Designing a minibinder against nucleoside-diphosphate kinase

The target is nucleoside-diphosphate kinase: MALQQTLVLIKPDGVARGLTGEITKRFERIGLKIVALKLVRVNMDHAKQHYTEDITERHGEKVRDNLLNFITEGPVVAMILEGVDAIANVRKIVGSTESKSASPGTIRGDFSHVSYSHADEKEIPVKNVIHASADETDAKNETALWFSIDEICDYKRTDECHVF

The starting minibinder is: SARRRREVRRAQINFDIYVEPYLEALDRGEDPAEVGEAIVKRLSPETVELAERFREAMRDGDEDAQREIFDALRDAVREDQRAARRRQ

Every structure and binding outcome here comes from computational prediction rather than measurement.

1. Tyr18, in the binder's first helix, lies against target Ala144, Phe147, Ser148 and Ile149 and hydrogen-bonds to the Phe147 backbone. Would a Tyr18Met variant lose its grip? Yes, its predicted grip loosens drastically. No reliable bound arrangement emerges, probably because methionine supplies neither the broad ring nor the hydroxyl. The starting design remains the template, the best design so far, on which each new variant is built.

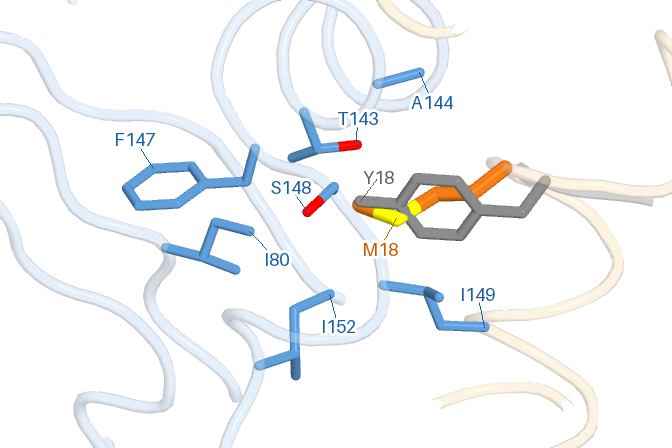
Tyr18Met near target Ala144, Phe147 and Ile149, with the old side chain gray, the new one orange and target residues blue. The close-ups each come from a single predicted structure, whose polar contacts are dashed; the description keeps to bonds found in a majority of the models.

2. Ile17Val trims the neighboring binder residue, which touches target Lys140, Thr143 and Ala144. Would this variant bind better or worse than the template? Better, the prediction says. Valine keeps those partners, while binder Arg85 gains a salt bridge to target Asp150 and binder Arg10 loses one to target Asp154. A smaller side chain may settle more easily against this target helix. Val17 is carried forward.

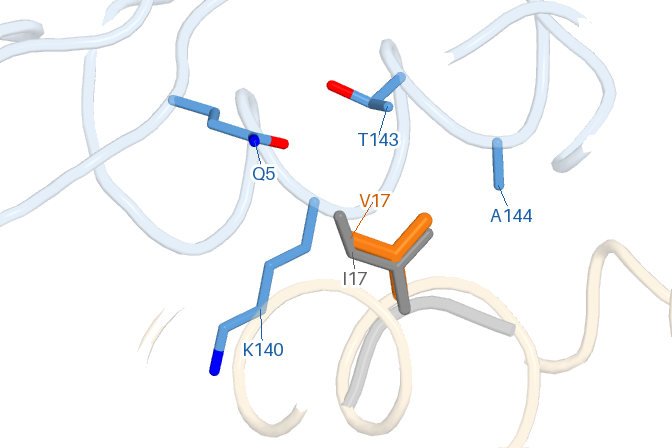
Ile17Val beside target Lys140, Thr143 and Ala144.

3. In a binder loop, Glu37 grazes target Asn141 and Ile39 rests on target Ala144. How does Glu37Leu/Ile39Lys rate for predicted binding? Neutral, most likely. Leu37 meets target Gln49, Asn141 and Leu145, and Lys39 touches target Ala144 and Leu145, hydrogen-bonding to the latter's backbone. The added contacts bring no evident benefit, and the template stays.

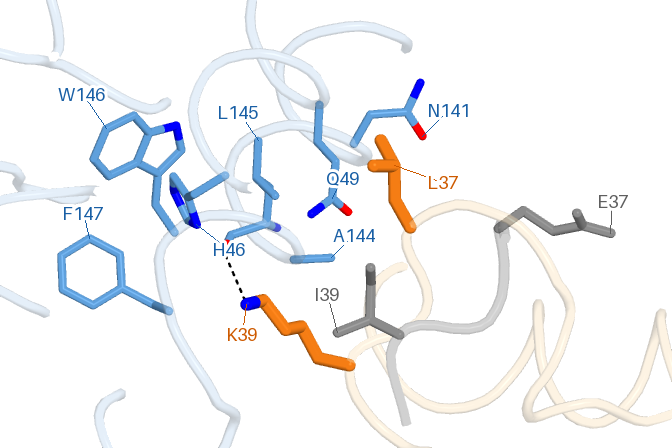
Glu37Leu/Ile39Lys near target Gln49, Asn141 and Leu145, with the old binder overlaid on the new pose.

4. In the binder's first helix, Ile13 contacts target Gln4 and Gln5, while Asn14 only brushes target Gln5 and Ile152. Would Ile13Phe/Asn14Leu make the binder better? Probably, yes: predicted binding improves. Phe13 spans target Gln5, Lys140 and Thr143, and Leu14 settles against target Ile152. Pairing leucine with a nonpolar partner plausibly helps, though neither substitution can take sole credit. Both enter the template.

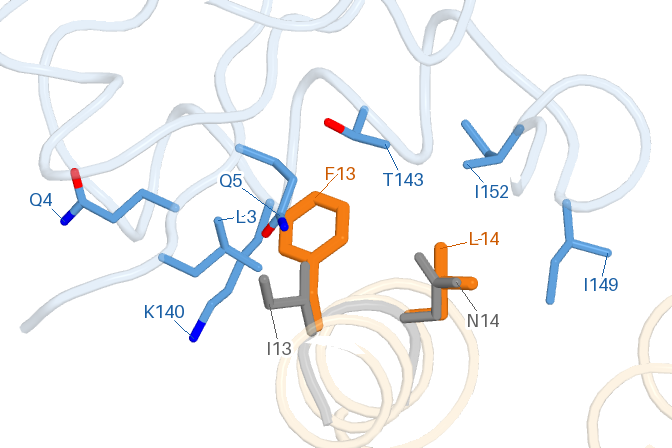
Ile13Phe/Asn14Leu among target Gln5, Lys140, Thr143 and Ile152.

5. Arg78, in the binder's third helix, leans on target Asp150 and forms a salt bridge with it. Would Arg78Ala cost the binder its grip? No, the modelled grip tightens. Alanine still touches Asp150, binder Arg10 regains its bridge to target Asp154, and binder Tyr18 reaches target Ile152. Removing a long side chain may let the rest of the interface seat better. Ala78 is kept.

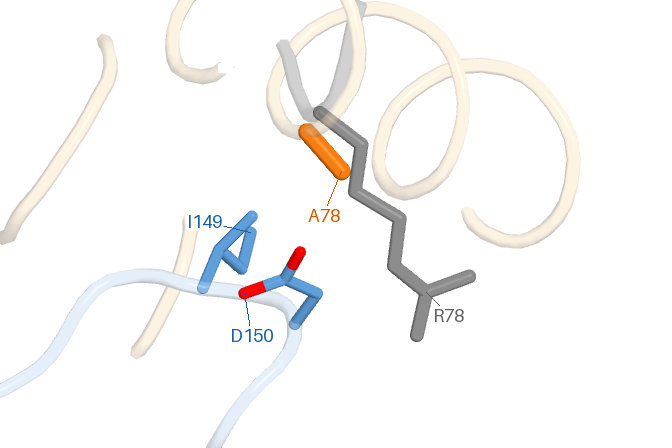
Arg78Ala beside target Ile149 and Asp150.

6. Binder Arg10, in the first helix, pairs with target Glu82 and Asp154 near the target's positive Lys33. Binder Val77, in the third helix, touches target Ile149. Would Arg10Asn/Val77Ala bind better or worse? Far worse, by prediction, and the binder can no longer be placed with confidence. Losing the charge, shrinking the nonpolar contact or both could be responsible. The template stands.

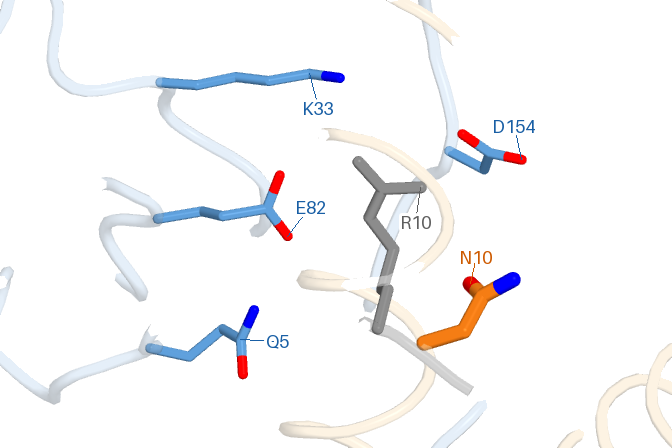
Arg10Asn near target Lys33, Glu82 and Asp154, with the variant overlaid on the earlier design's pose.

7. Binder Phe13 touches target Gln5, Lys140 and Thr143, while Ala33, in a binder loop, has no lasting target contact. How does Phe13Ile/Ala33Gly rate for predicted binding? Beneficial, most likely. Ile13 returns to target Gln4 and Gln5, and Gly33 stays clear of the target. Binder Arg9 recovers a hydrogen bond to the backbone of target Leu3, although binder Asp16 loses a salt bridge to target Lys140. The two effects cannot be separated, but the ring at 13 appears unnecessary. Both substitutions join the template.

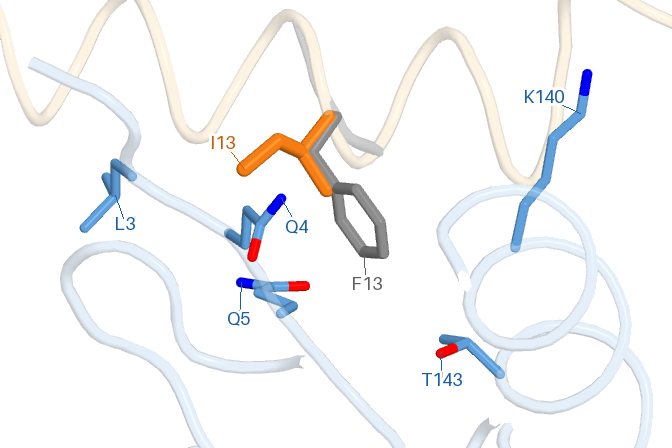
Phe13Ile among target Gln4, Gln5, Lys140 and Thr143.

8. Binder Val17 sits on target Lys140, Thr143 and Ala144, and binder Tyr18 covers target Ala144 and Phe147 through Ile149. Would Val17Ile/Tyr18Asn improve the binder? Probably not; it looks far worse in the prediction, with no dependable bound position. Ile17 was compatible with docking in the starting design, so suspicion falls mainly on asparagine, which is too short to cover the same surface as tyrosine. Neither is kept.

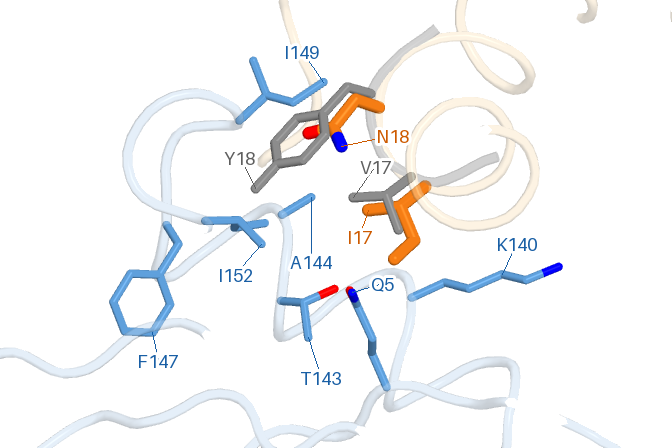
Val17Ile/Tyr18Asn near target Thr143, Ala144, Phe147 and Ile149.

9. Arg6, in the binder's first helix, touches target Met1 and Phe164 and bridges to target Glu160. Binder Ile39 contacts target Ala144. Would an Arg6Gln/Ile39Val variant lose grip? No, its computed grip stays about the same. Gln6 only skims target Leu3, Glu160 and Phe164, while Val39 touches target Ala144 and Leu145. The lost salt bridge seems to matter little, unless valine compensates. The template is unchanged.

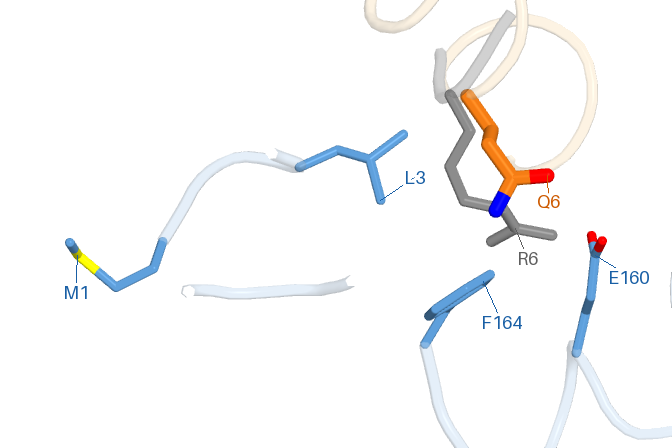
Arg6Gln near target Met1, Leu3, Glu160 and Phe164.

10. Binder Leu14 rests against target Ile152, and binder Ile39 against target Ala144. Would Leu14Phe/Ile39Leu bind better or worse than the template? It is predicted to bind far worse. Phe14 contacts target Ile149 instead, Leu39 spreads over target Ala144, Phe147 and Ser148, and binder Arg10 trades target Asp154 for Glu160. Both new side chains meet the patch used by binder Tyr18, so crowding is a possible cause. Both are dropped.

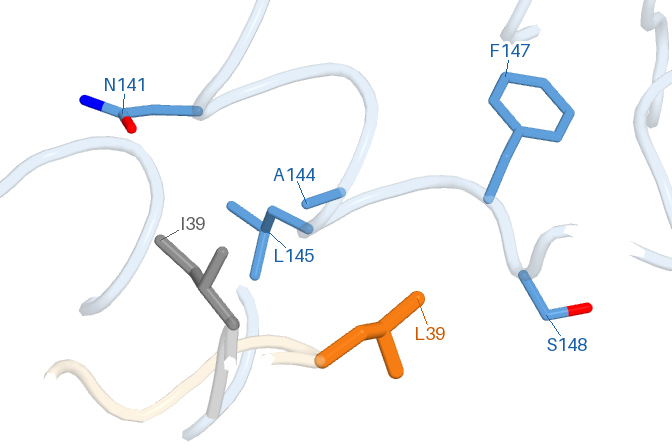
Ile39Leu beside target Ala144, Phe147 and Ser148.

11. Arg6Asp reverses the charge of the binder residue that pairs with target Glu160 and touches target Met1 and Phe164. How does it rate for predicted binding? Neutral, most likely. Asp6 makes no persistent target contact, and binder Arg10 loses its bridge to target Asp154. This lone substitution suggests that Arg6 contributes little despite its attractive contacts. The template keeps arginine.

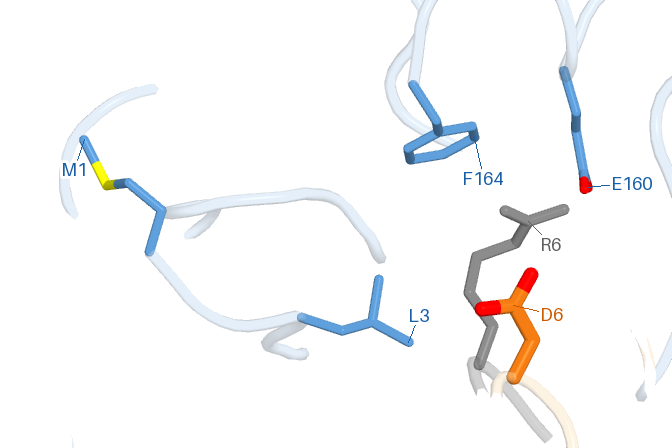
Arg6Asp near target Met1, Glu160 and Phe164.

12. Binder Arg10 bridges to target Glu82 and Asp154, while binder Tyr18 lies on the patch around target Phe147 and bonds to its backbone. Would Arg10Lys/Tyr18Lys make a better binder? Probably not; the computed result is far worse, and no convincing complex forms. Lysine preserves the charge at 10 without arginine's forked hydrogen-bonding group, and at 18 it brings a charge to a largely nonpolar patch. Either could hurt, and neither is adopted.

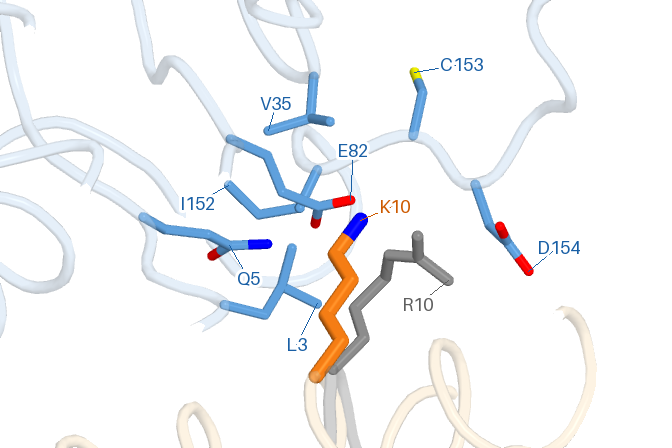
Arg10Lys near target Glu82 and Asp154, with the variant overlaid on the earlier design's pose.

13. In the binder's first helix, Arg9 touches target Leu3 and hydrogen-bonds to its backbone, and Val17 meets target Lys140, Thr143 and Ala144. Would Arg9Gln/Val17Leu loosen the grip? Yes, the predicted grip weakens greatly. Gln9 still touches target Leu3 but loses the hydrogen bond, and Leu17 loses target Ala144. A poor fit for leucine would agree with the earlier preference for valine over isoleucine, though the missing bond may also matter. The template holds.

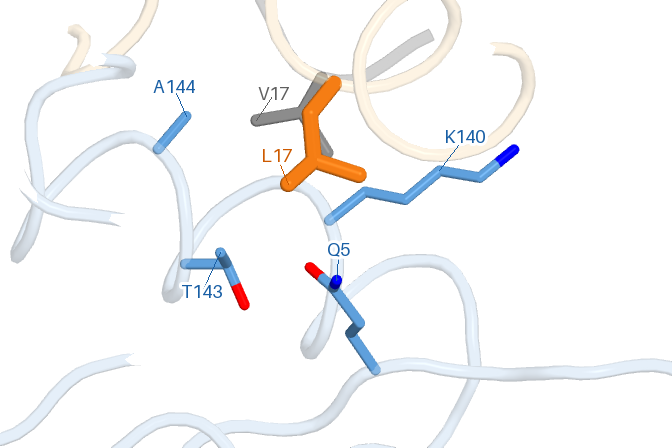
Val17Leu beside target Lys140, Thr143 and Ala144.

14. Binder Arg6 contacts target Met1, Glu160 and Phe164, and binder Ala78 touches target Asp150. Would Arg6Asp/Ala78Arg bind better or worse? Worse, according to the prediction. Asp6 merely grazes target Leu3 and Phe164, and Arg78 touches target Asp150 without a salt bridge. Because Arg6Asp alone is about neutral on this template, the long arginine at 78 is the likelier cause. The variant is set aside.

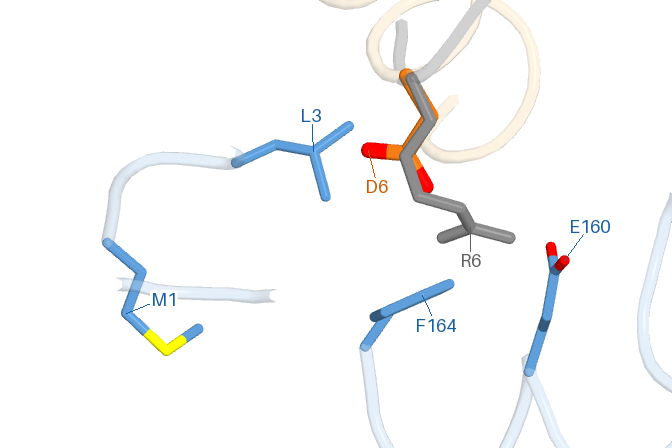
Arg6Asp with target Met1, Leu3, Glu160 and Phe164.

15. Arg3, early in the binder's first helix, bridges to target Glu160 but also lies against the like-charged target Lys156. Ala38, in a binder loop, has no stable target partner. How does Arg3Leu/Ala38Pro rate for predicted binding? Beneficial, most likely. Binder Leu3 makes no lasting contact, Pro38 meets target Asn141, and binder Glu37 gains target Thr52. Relief of charge repulsion, a stiffer loop with new contacts, or both may explain the gain. The template takes both substitutions.

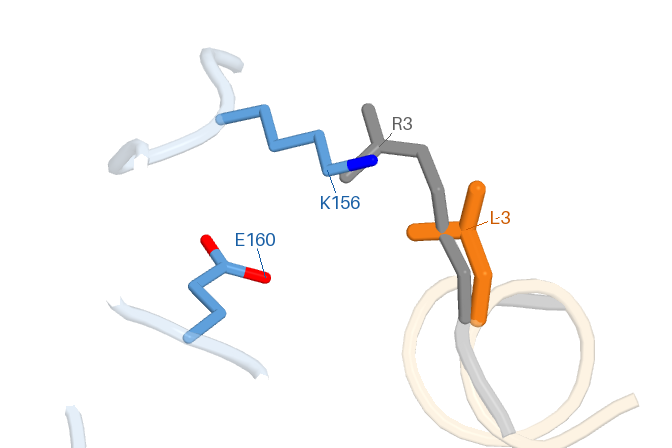
Arg3Leu near target Lys156 and Glu160.

16. Binder Leu14 touches target Ile152, and binder Pro38 touches target Asn141. Would Leu14Met/Pro38Ala make the binder better? Probably not; predicted binding is worse. Met14 reaches both Ile149 and Ile152 on the target, but Ala38 loses its contact and binder Glu37 leaves target Thr52. This reversal of the loop's gains suggests that proline is useful, although methionine may share the blame. The template is retained.

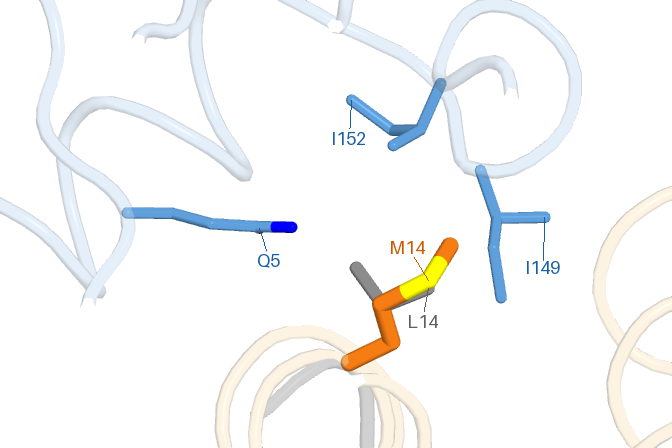
Leu14Met among target Gln5, Ile149 and Ile152.

17. Binder Arg10 forms salt bridges with target Glu82 and Asp154, yet sits close to the positive target Lys33. Would an Arg10Glu variant lose its grip? Yes, the modelled grip loosens severely, leaving no trustworthy bound arrangement. Glutamate would face two acidic residues, and their repulsion probably outweighs any attraction to the lysine. Arg10 stays.

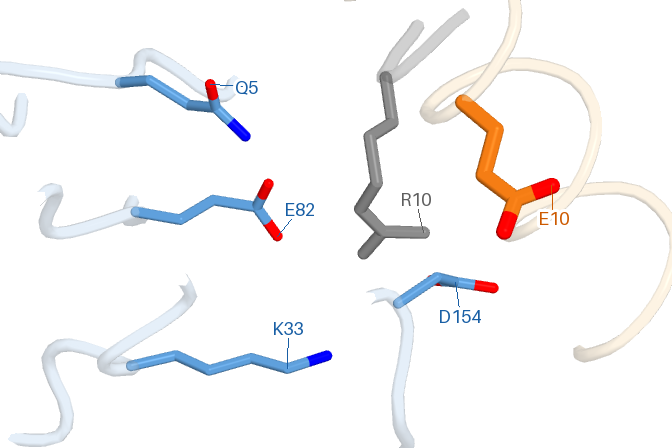
Arg10Glu near target Lys33, Glu82 and Asp154.

The best design overall is variant 15, which carries Arg3Leu/Asn14Leu/Ile17Val/Ala33Gly/Ala38Pro/Arg78Ala relative to the start. Its interface is confidently modelled, and it is predicted to bind far better than the starting design.

Its sequence is: SALRRREVRRAQILFDVYVEPYLEALDRGEDPGEVGEPIVKRLSPETVELAERFREAMRDGDEDAQREIFDALRDAVAEDQRAARRRQ

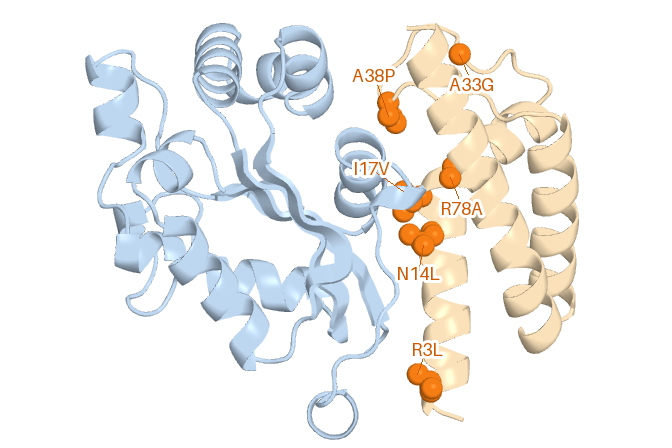
The whole final complex, with the target pale blue, the binder pale orange and side chains that differ from the start as orange spheres.

Against this target, the predictions favor a binder anchored by its first helix. Arg10 supplies a positive charge for target Glu82 and Asp154, and Tyr18 supplies a ring for the patch around target Ala144 and Ile149, plus a hydrogen bond to the target's Phe147 backbone. Every variant that replaces either fares far worse. Binder position 17 favors a compact valine. With less certainty, since they change only alongside other positions, the predictions also favor binder Arg9 at the target's Leu3 backbone, Ile13 against target Gln4 and Gln5, and Leu14 against target Ile152.

Around that core, they favor a small alanine at binder position 78, on a third helix whose Val77 meets target Ile149 and whose Arg82 pairs with target Asp150. A loop proline at binder position 38 and an uncharged residue at 3 are favored together, while position 6 tolerates even a reversed charge. The binder features they disfavor are an acid at 10, loss of the tyrosine at 18, arginine at 78 and, more tentatively, extra bulk at 14 or 17.